# Nanobody mutations against a Rubrivirga nucleotidyltransferase domain-containing protein

The target is a nucleotidyltransferase domain-containing protein from Rubrivirga.

Target sequence: MSTHADPAEDPLVRPLVAQIVAEFDPLRVVLFGSRAAGTARPDSDVDLLVVMPDGTPRRRAMVEIGARLPRPGVGIDLLVTTPAVLAQHGDNPGLVYREILRTGRTLYDAKAAPLLARAVL

Starting nanobody, numbered sequentially along the chain: QVQLQESGGGLVQAGGSLRLSCAASGRTSSIEFMGWFRQAPGTEREFVAAIDWSDGSTYYADSVKGRFTISIDKAKNTVYLQMNSLKPEDTAVYYCAAWVDIRHGILRLYWGQGTQVTVSS

A model of the two together, with the target as the first chain:
């Protein structure tokens, strides 16, 4: 299968996820868009949803995370959310969260890391 | 699509001041933040400052806090960086950046072409 490659091992994606995890301690990082769907071209953007703890000032987090990410030679599209926003709006077909959660690929999950280290590490 | 044009770079002696400007054109109604990054030879591009286009909240790298001030003129779609107490370490190409809402809160960074700032001792 041409989409068999693990997105977590993608040299464009892996450094971004590693840096977000190391510097911001997110709850979850979800790849979405064409790279998650296996339809990406080499110059396609990297689309990331970052789930931060409830109470995180989301607009500030978007600036700070975006400012700290390495520059991989393609565009990075960033959305920051929280569990409360996802719980309230995650099933709303009029919002991007539903699409992202249904079609995206989780590349990091803090709940899974102690029990399933191989999937992320 | 957003296009960014920097101006105001130049040569200045240590302790001096410069004011950079960046005018945005194109689909400017989707701008959420504007800001500045810089890149010295042989280094990675680093964050300098950003301002929230809606509420004027500001963000600064620690290395420039107290010396640099970011501001906006919304009528001109322009962001400014007032750089005071300049040091040789501030020598870099300064890039304007815009965080643009490309879809329902997903932000993408756009870049200007850069303007050179040289601080001589």
């Amino acid at each position: 299968m041409s989409t068999h490659a693990d997105p977590a091992e993608d040299p464009l994606v892996r450094p971004l996820v590693a840096q977000i995890v190391a510097e911001f301690d997110p709850l979850r990082v979800v790849l979405f868009g064409s790279r998650a769907a296996g339809t990406a071209r080499p110059d396609s953007d990297v689309d990331l949803l970052v789930v931060m703890p409830d109470g995180t000032p989301r607009r500030r987090a978007m600036v700070e995370i975006g400012a700290r990410l390495p520059r991989p030679g393609v565009g990075i599209d960033l959305l920051v959310t929280t569990p409360a926003v996802l719980a309230q709006h995650g099933d709303n077909p009029g919002l991007v969260y539903r699409e992202i959660l249904r079609t995206g690929r989780t590349l990091y999950d803090a709940k899974a890391a102690p029990l399933l280290a191989r999937a992320v590490l | 699509q957003v296009q960014l044009q920097e101006s105001g770079g130049g040569l200045v002696q240590a302790g001096g001041s410069l004011r950079l400007s960046c005018a945005a054109s194109g689909r400017t109604s989707s701008i959420e933040f504007m800001g500045w990054f810089r890149q010295a030879p042989g280094t990675e591009r680093e964050f300098v400052a950003a301002i929230d286009w809606s509420d004027g909240s500001t963000y600064y790298a620690d290395s420039v806090k107290g010396r640099f001030t970011i501001s906006i003129d919304k009528a001109k779609n322009t962001v400014y960086l007032q750089m005071n107490s300049l040091k040789p370490e501030d020598t870099a190409v300064y890039y304007c950046a815009a965080w643009v809402d490309i879809r329902h809160g997903i932000l993408r960074l756009y870049w200007g072409q850069g303007t050179q700032v040289t601080v001589s001792s």

All structures and binding outcomes here are computed predictions, not laboratory measurements.

## L to N at position 107

Problem: If you try L to N at position 107 in the binder's CDR3, what outcome for binding do you anticipate?

Solution: Essentially no predicted change. Like leucine, asparagine rests against target M62 and keeps a backbone-to-backbone hydrogen bond with target L78, while binder I106 adds contact with target V96. A main-chain bond needs no particular side chain, which may explain the tolerance. The starting design remains the current lead.

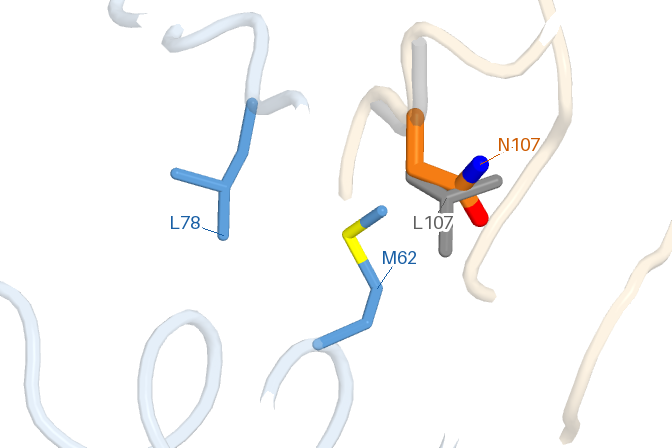
L to N at position 107 is shown with target M62 and L78, with the old side chain gray, the new one orange and target residues blue. These views use one predicted model apiece and draw its polar contacts as dashes; the text counts only contacts that most of the models share.

## D to S at position 52

Problem: Briefly, what does D to S at position 52, in CDR2, do to binding?

Solution: It severely impairs predicted binding. Binder D52 forms a salt bridge with target R59, whereas the mutant has no reliable bound position. Serine is shorter and uncharged, so losing a well-placed partner for the arginine is the likely cause. D52 stays.

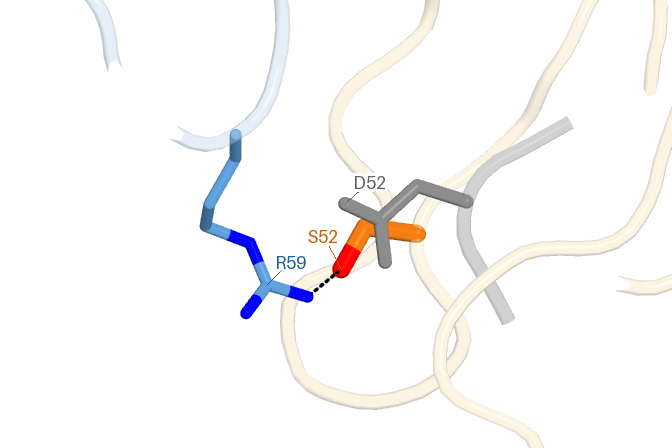
D to S at position 52 is shown with target R59.

## R to N at position 103

Problem: Assess whether R to N at position 103, in CDR3, damages binding to the target.

Solution: It does; predicted binding suffers. Binder R103 makes a salt bridge with target E99, but asparagine only grazes target V96. Neighbouring binder I102 also loses contact with target D77. Arginine's reach and charge both plausibly help here, so the mutation is dropped.

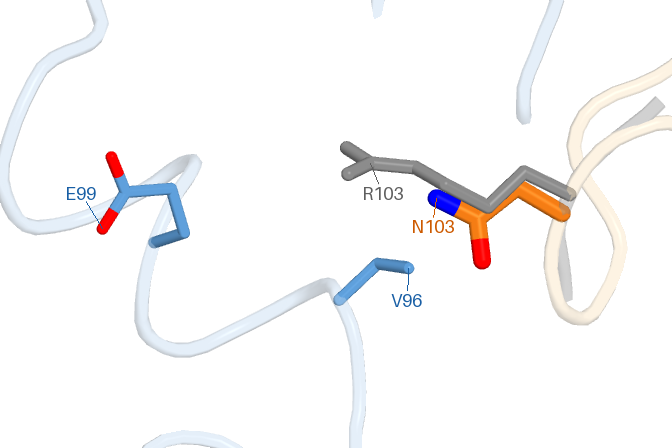
R to N at position 103 is shown with target V96 and E99.

## E to Q at position 32 and Y to E at position 59

Problem: Would E to Q at position 32 (CDR1), with Y to E at position 59 (CDR2), strengthen the binder's grip?

Solution: No, the predicted grip is far weaker. Binder E32 has a salt bridge with target R59, which neutral glutamine merely brushes. Binder position 59 trades aromatic packing against target R60 for a salt bridge with it, and binder F47 loses contact with target A67. The new charge pair apparently cannot cover these losses, though this mutant cannot apportion the blame. Neither mutation is kept.

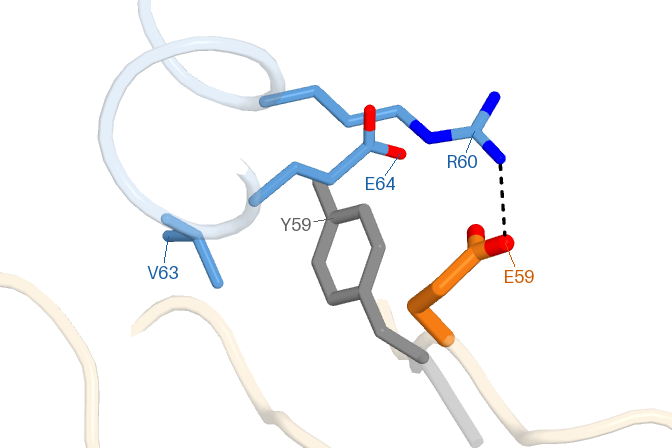
Y to E at position 59 is shown with target R60, V63 and E64.

## F to D at position 33 and D to E at position 52

Problem: Does binding get worse or better with F to D at position 33 (CDR1) and D to E at position 52 (CDR2)?

Solution: Much worse, the prediction says. In the current lead, binder F33 lies against target R59 and V63, and binder D52 pairs with that arginine. The mutant yields no trustworthy complex. Placing a charge beside valine could be costly, as could lengthening the acid at position 52. Their effects cannot be separated here, and both are discarded.

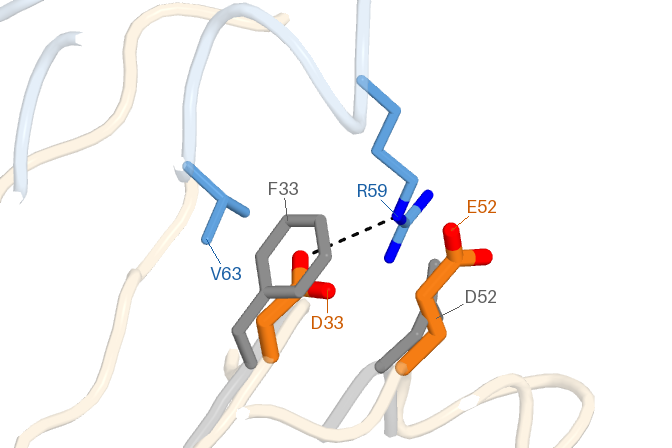
F to D at position 33 and D to E at position 52 are shown with target R59 and V63.

## S to T at position 57 and L to N at position 107

Problem: Are S to T at position 57 (CDR2) and L to N at position 107 (CDR3) worth keeping for binding purposes?

Solution: Yes, predicted binding improves. Neither serine nor threonine at position 57 touches the target consistently. Binder N107 preserves the contact with target M62 and the backbone bond with target L78, and binder F33 now reaches M62 too. Since N107 alone makes little difference, T57 probably contributes, either independently or together with it, but the contacts do not show how. This double mutant becomes the current lead.

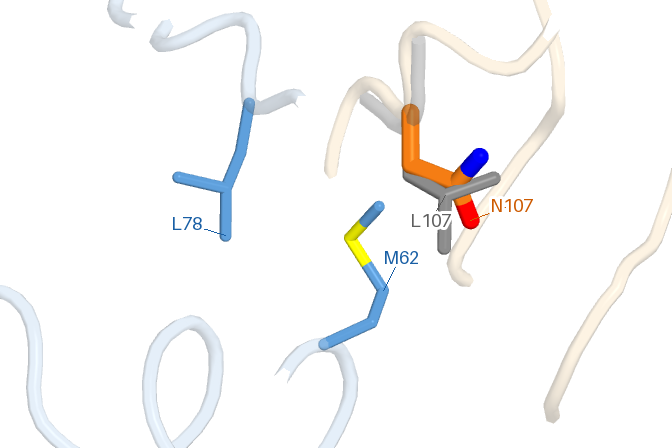
L to N at position 107 is shown with target M62 and L78.

## N to D at position 107

Problem: What do you anticipate for binding from N to D at position 107?

Solution: A predicted decline. Aspartate keeps both the contact with target M62 and the backbone bond with target L78, so the contacts do not explain the result. Leucine and asparagine are both neutral, which suggests that a charge may be costly to shield from water here. N107 stays.

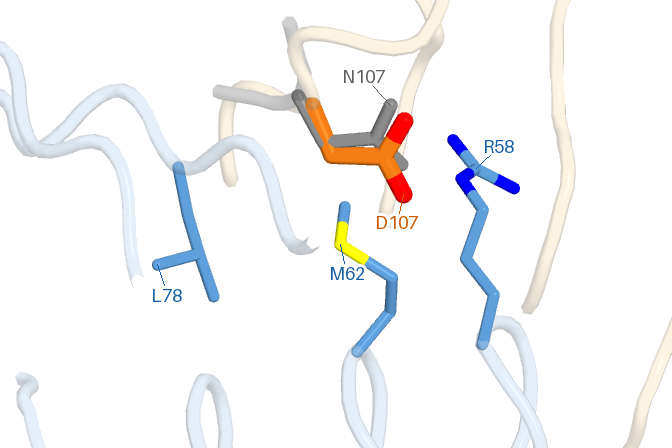
N to D at position 107 is shown with target R58, M62 and L78.

## F to I at position 33 and W to H at position 99

Problem: In brief, how do F to I at position 33 (CDR1) and W to H at position 99 (CDR3) affect binding?

Solution: They greatly impair it in the prediction. In the current lead, binder F33 covers target R59, M62 and V63. Binder W99 lies against target M62, V63 and A67 and hydrogen-bonds to the M62 backbone. With smaller replacements, the binder cannot be placed with confidence. They probably leave this largely nonpolar helix face poorly covered, though neither can be blamed individually. Both are rejected.

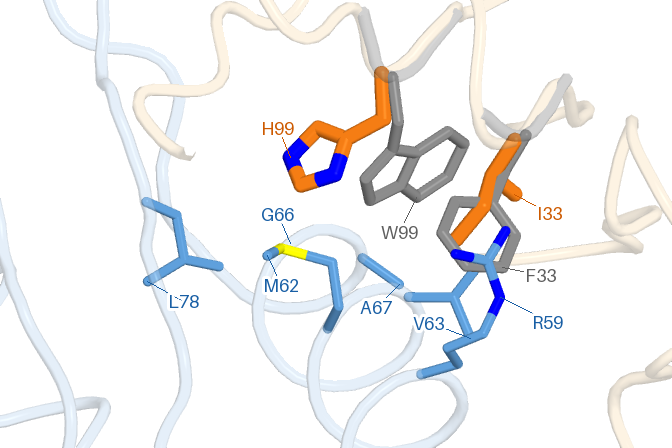
W to H at position 99 and F to I at position 33 are laid onto the earlier design's pose, with target R59, M62, V63, G66, A67 and L78.

## L to V at position 109

Problem: Assess whether L to V at position 109, in CDR3, harms binding.

Solution: It does; modelled binding is weaker. Binder L109 lightly touches target G66 and I76, while valine lightly touches target L69 and I76. Binder W111 gains contact with target L69. These small shifts do not account for the decline, though valine's branching near the backbone might alter the loop's shape. L109 is retained.

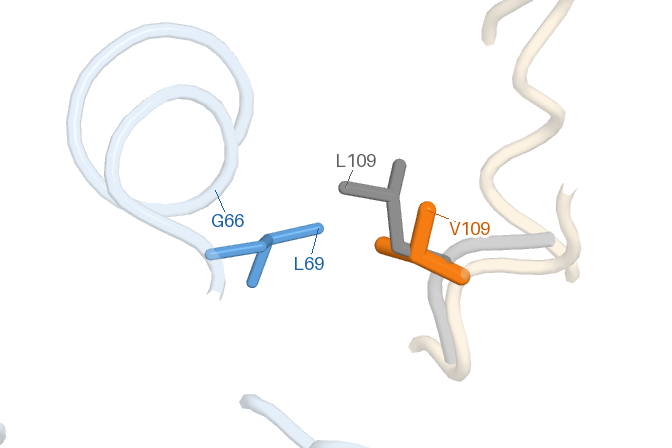
L to V at position 109 is shown with target G66 and L69.

## I to A at position 106

Problem: Would I to A at position 106, in CDR3, tighten the binder's hold on the target?

Solution: No, the predicted hold is far weaker. Binder I106 fits against target F32, D77 and L79, whereas alanine only skims target L78 and L79. Binder R103 gives up its salt bridge with target E99 for one with target D47 and touches target F32, while binder R108 meets target G75. This rearrangement apparently cannot replace isoleucine's nonpolar bulk, so I106 stays.

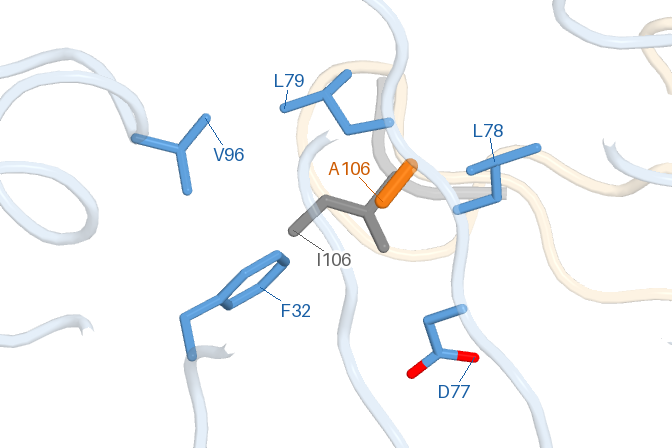
I to A at position 106 is shown with target F32, D77, L78, L79 and V96.

## H to G at position 104

Problem: Can you tell whether binding gets worse or better with H to G at position 104, in CDR3?

Solution: Better, according to the prediction. Binder H104 rests on target V96, while glycine makes only glancing contact with target L79 and V96. Added contact therefore does not explain the gain. Glycine may allow a more comfortable turn in the loop, or remove a polar ring from a nonpolar surface. This mutant, which also carries T57 and N107, becomes the current lead.

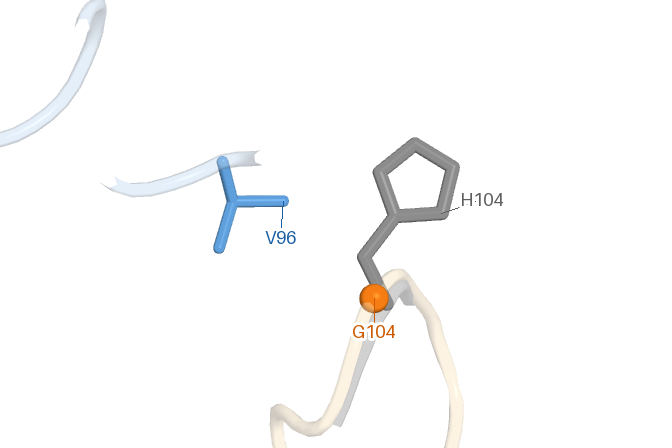
H to G at position 104 is shown with target V96.

## Y to E at position 59

Problem: If Y to E at position 59 is adopted on its own, is it worth keeping?

Solution: No, predicted binding declines. Binder Y59 lies across target R60 and V63. Glutamate forms a salt bridge with R60 but sits near the similarly charged target E64.

Elsewhere, binder R45 hydrogen-bonds to the backbone of target L69 and presses against target R71, another pairing of like charges. The backbone hydrogen bond between binder E32 and target R59 disappears, binder W99 leaves target A67, and binder W111 leaves target P70. Repulsion and lost packing probably outweigh the new bonds, and Y59 remains.

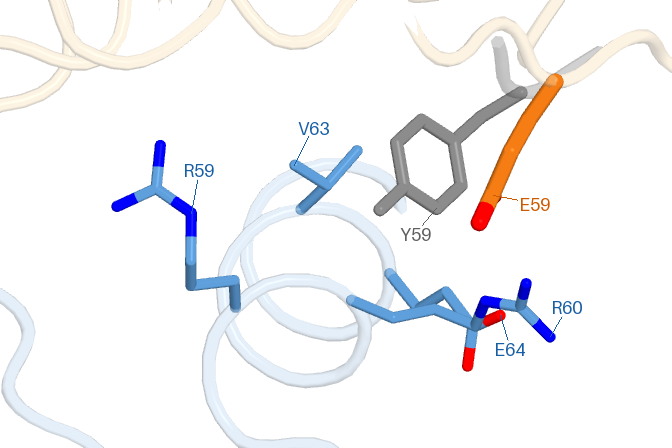
Y to E at position 59 is shown with target R59, R60, V63 and E64.

## F to L at position 33

Problem: What outcome for binding do you expect from F to L at position 33?

Solution: A large predicted decline. Leucine keeps phenylalanine's contacts with target R59 and V63 but misses target M62. Binder Y59 also loses target V63, and binder W99 loses target A67. Hydrophobicity alone seems insufficient: the broad, flat ring may both cover the helix and help seat the binder's other aromatics. F33 stays.

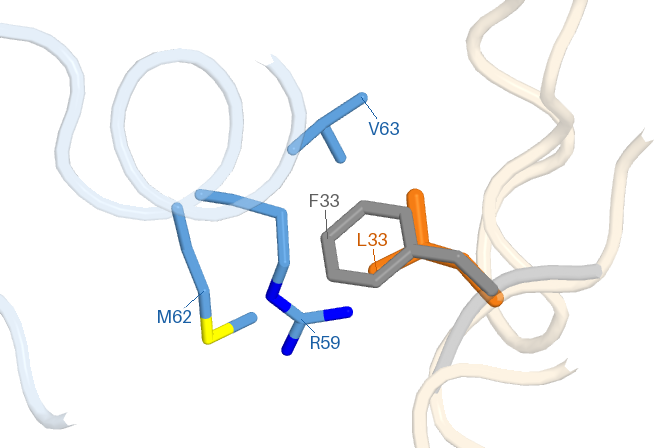
F to L at position 33 is shown with target R59, M62 and V63.

## I to H at position 106

Problem: Briefly, what does I to H at position 106 mean for binding?

Solution: It sharply impairs predicted binding. Binder I106 sits against target F32, D77 and L79, but the histidine mutant has no dependable bound arrangement. Alanine is too small and histidine is flat and polar, so the site probably needs nonpolar bulk of a suitable shape. The current lead is unchanged.

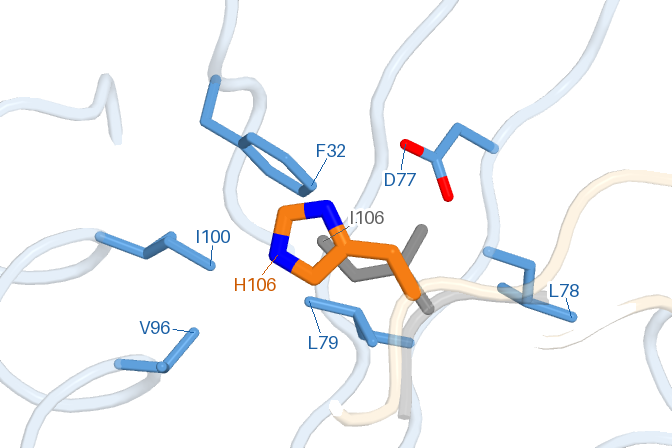
I to H at position 106 is shown with target F32, D77, L78, L79, V96 and I100.

## F to M at position 33 and I to E at position 106

Problem: Assess whether F to M at position 33, with I to E at position 106, damages binding.

Solution: It does; predicted binding suffers badly. Binder F33 normally meets target R59, M62 and V63, and binder I106 meets target F32, D77 and L79, but this mutant gives no credible docking. Methionine lacks the ring, and glutamate would put a negative charge near target D77 and its nonpolar neighbours. Either could be responsible, and neither is kept.

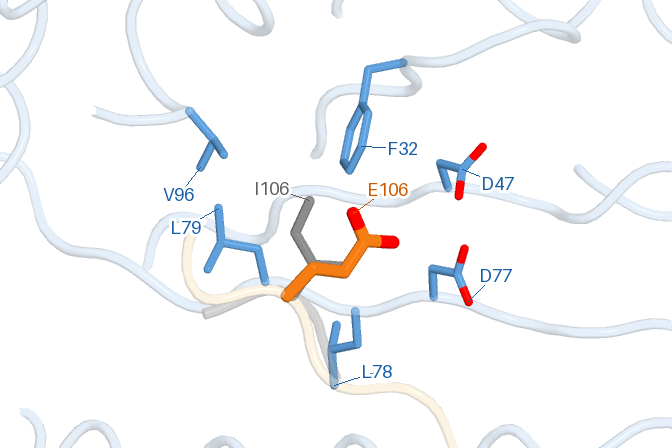
I to E at position 106 is laid onto the earlier design's pose, with target F32, D47, D77, L78, L79 and V96.

## The resulting design

The best design carries S to T at position 57, H to G at position 104 and L to N at position 107. Its predicted binding is far better than the starting nanobody's, and its interface is modelled with confidence.

Final sequence: QVQLQESGGGLVQAGGSLRLSCAASGRTSSIEFMGWFRQAPGTEREFVAAIDWSDGTTYYADSVKGRFTISIDKAKNTVYLQMNSLKPEDTAVYYCAAWVDIRGGINRLYWGQGTQVTVSS

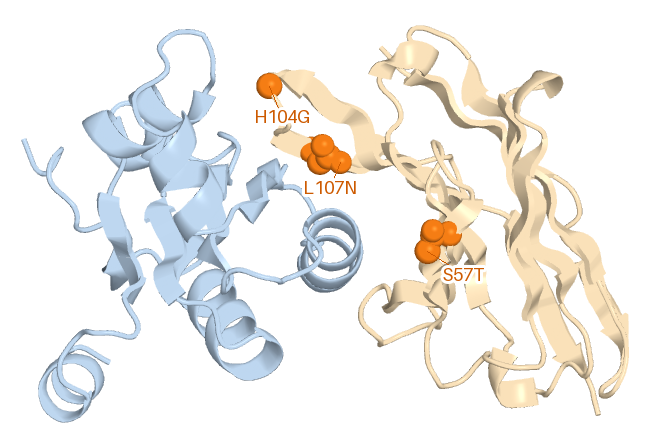
The whole final complex is shown with the target pale blue, the binder pale orange and side chains that differ from the start as orange spheres.

## What this target wants from a binder

The predictions favor aromatic coverage of the target's helical surface from R59 to A67, supplied by binder F33, Y59 and W99. Framework residues F37, F47 and W111 extend that coverage around target A67 and P70, although they are not varied here. Target R59 pairs with the binder's acidic E32 and D52, with the clearest evidence for keeping D52.

Along the target's strand, the predictions favor a bulky nonpolar I106 in the binder, facing target F32, D77 and L79, and a neutral residue at position 107 whose backbone bonds to target L78. Binder R108, also unvaried, supplies a positive partner for target D45 and D77. They also favor T57 alongside N107, glycine at position 104, leucine at position 109 and arginine at position 103, though that arginine finally rests on target V96 without its original salt bridge.

The changes to avoid, on these predictions, are removing the ring at binder position 33, removing the charge at position 52, putting small or polar residues at position 106, and adding acids at positions 59 or 107, even where a new salt bridge forms.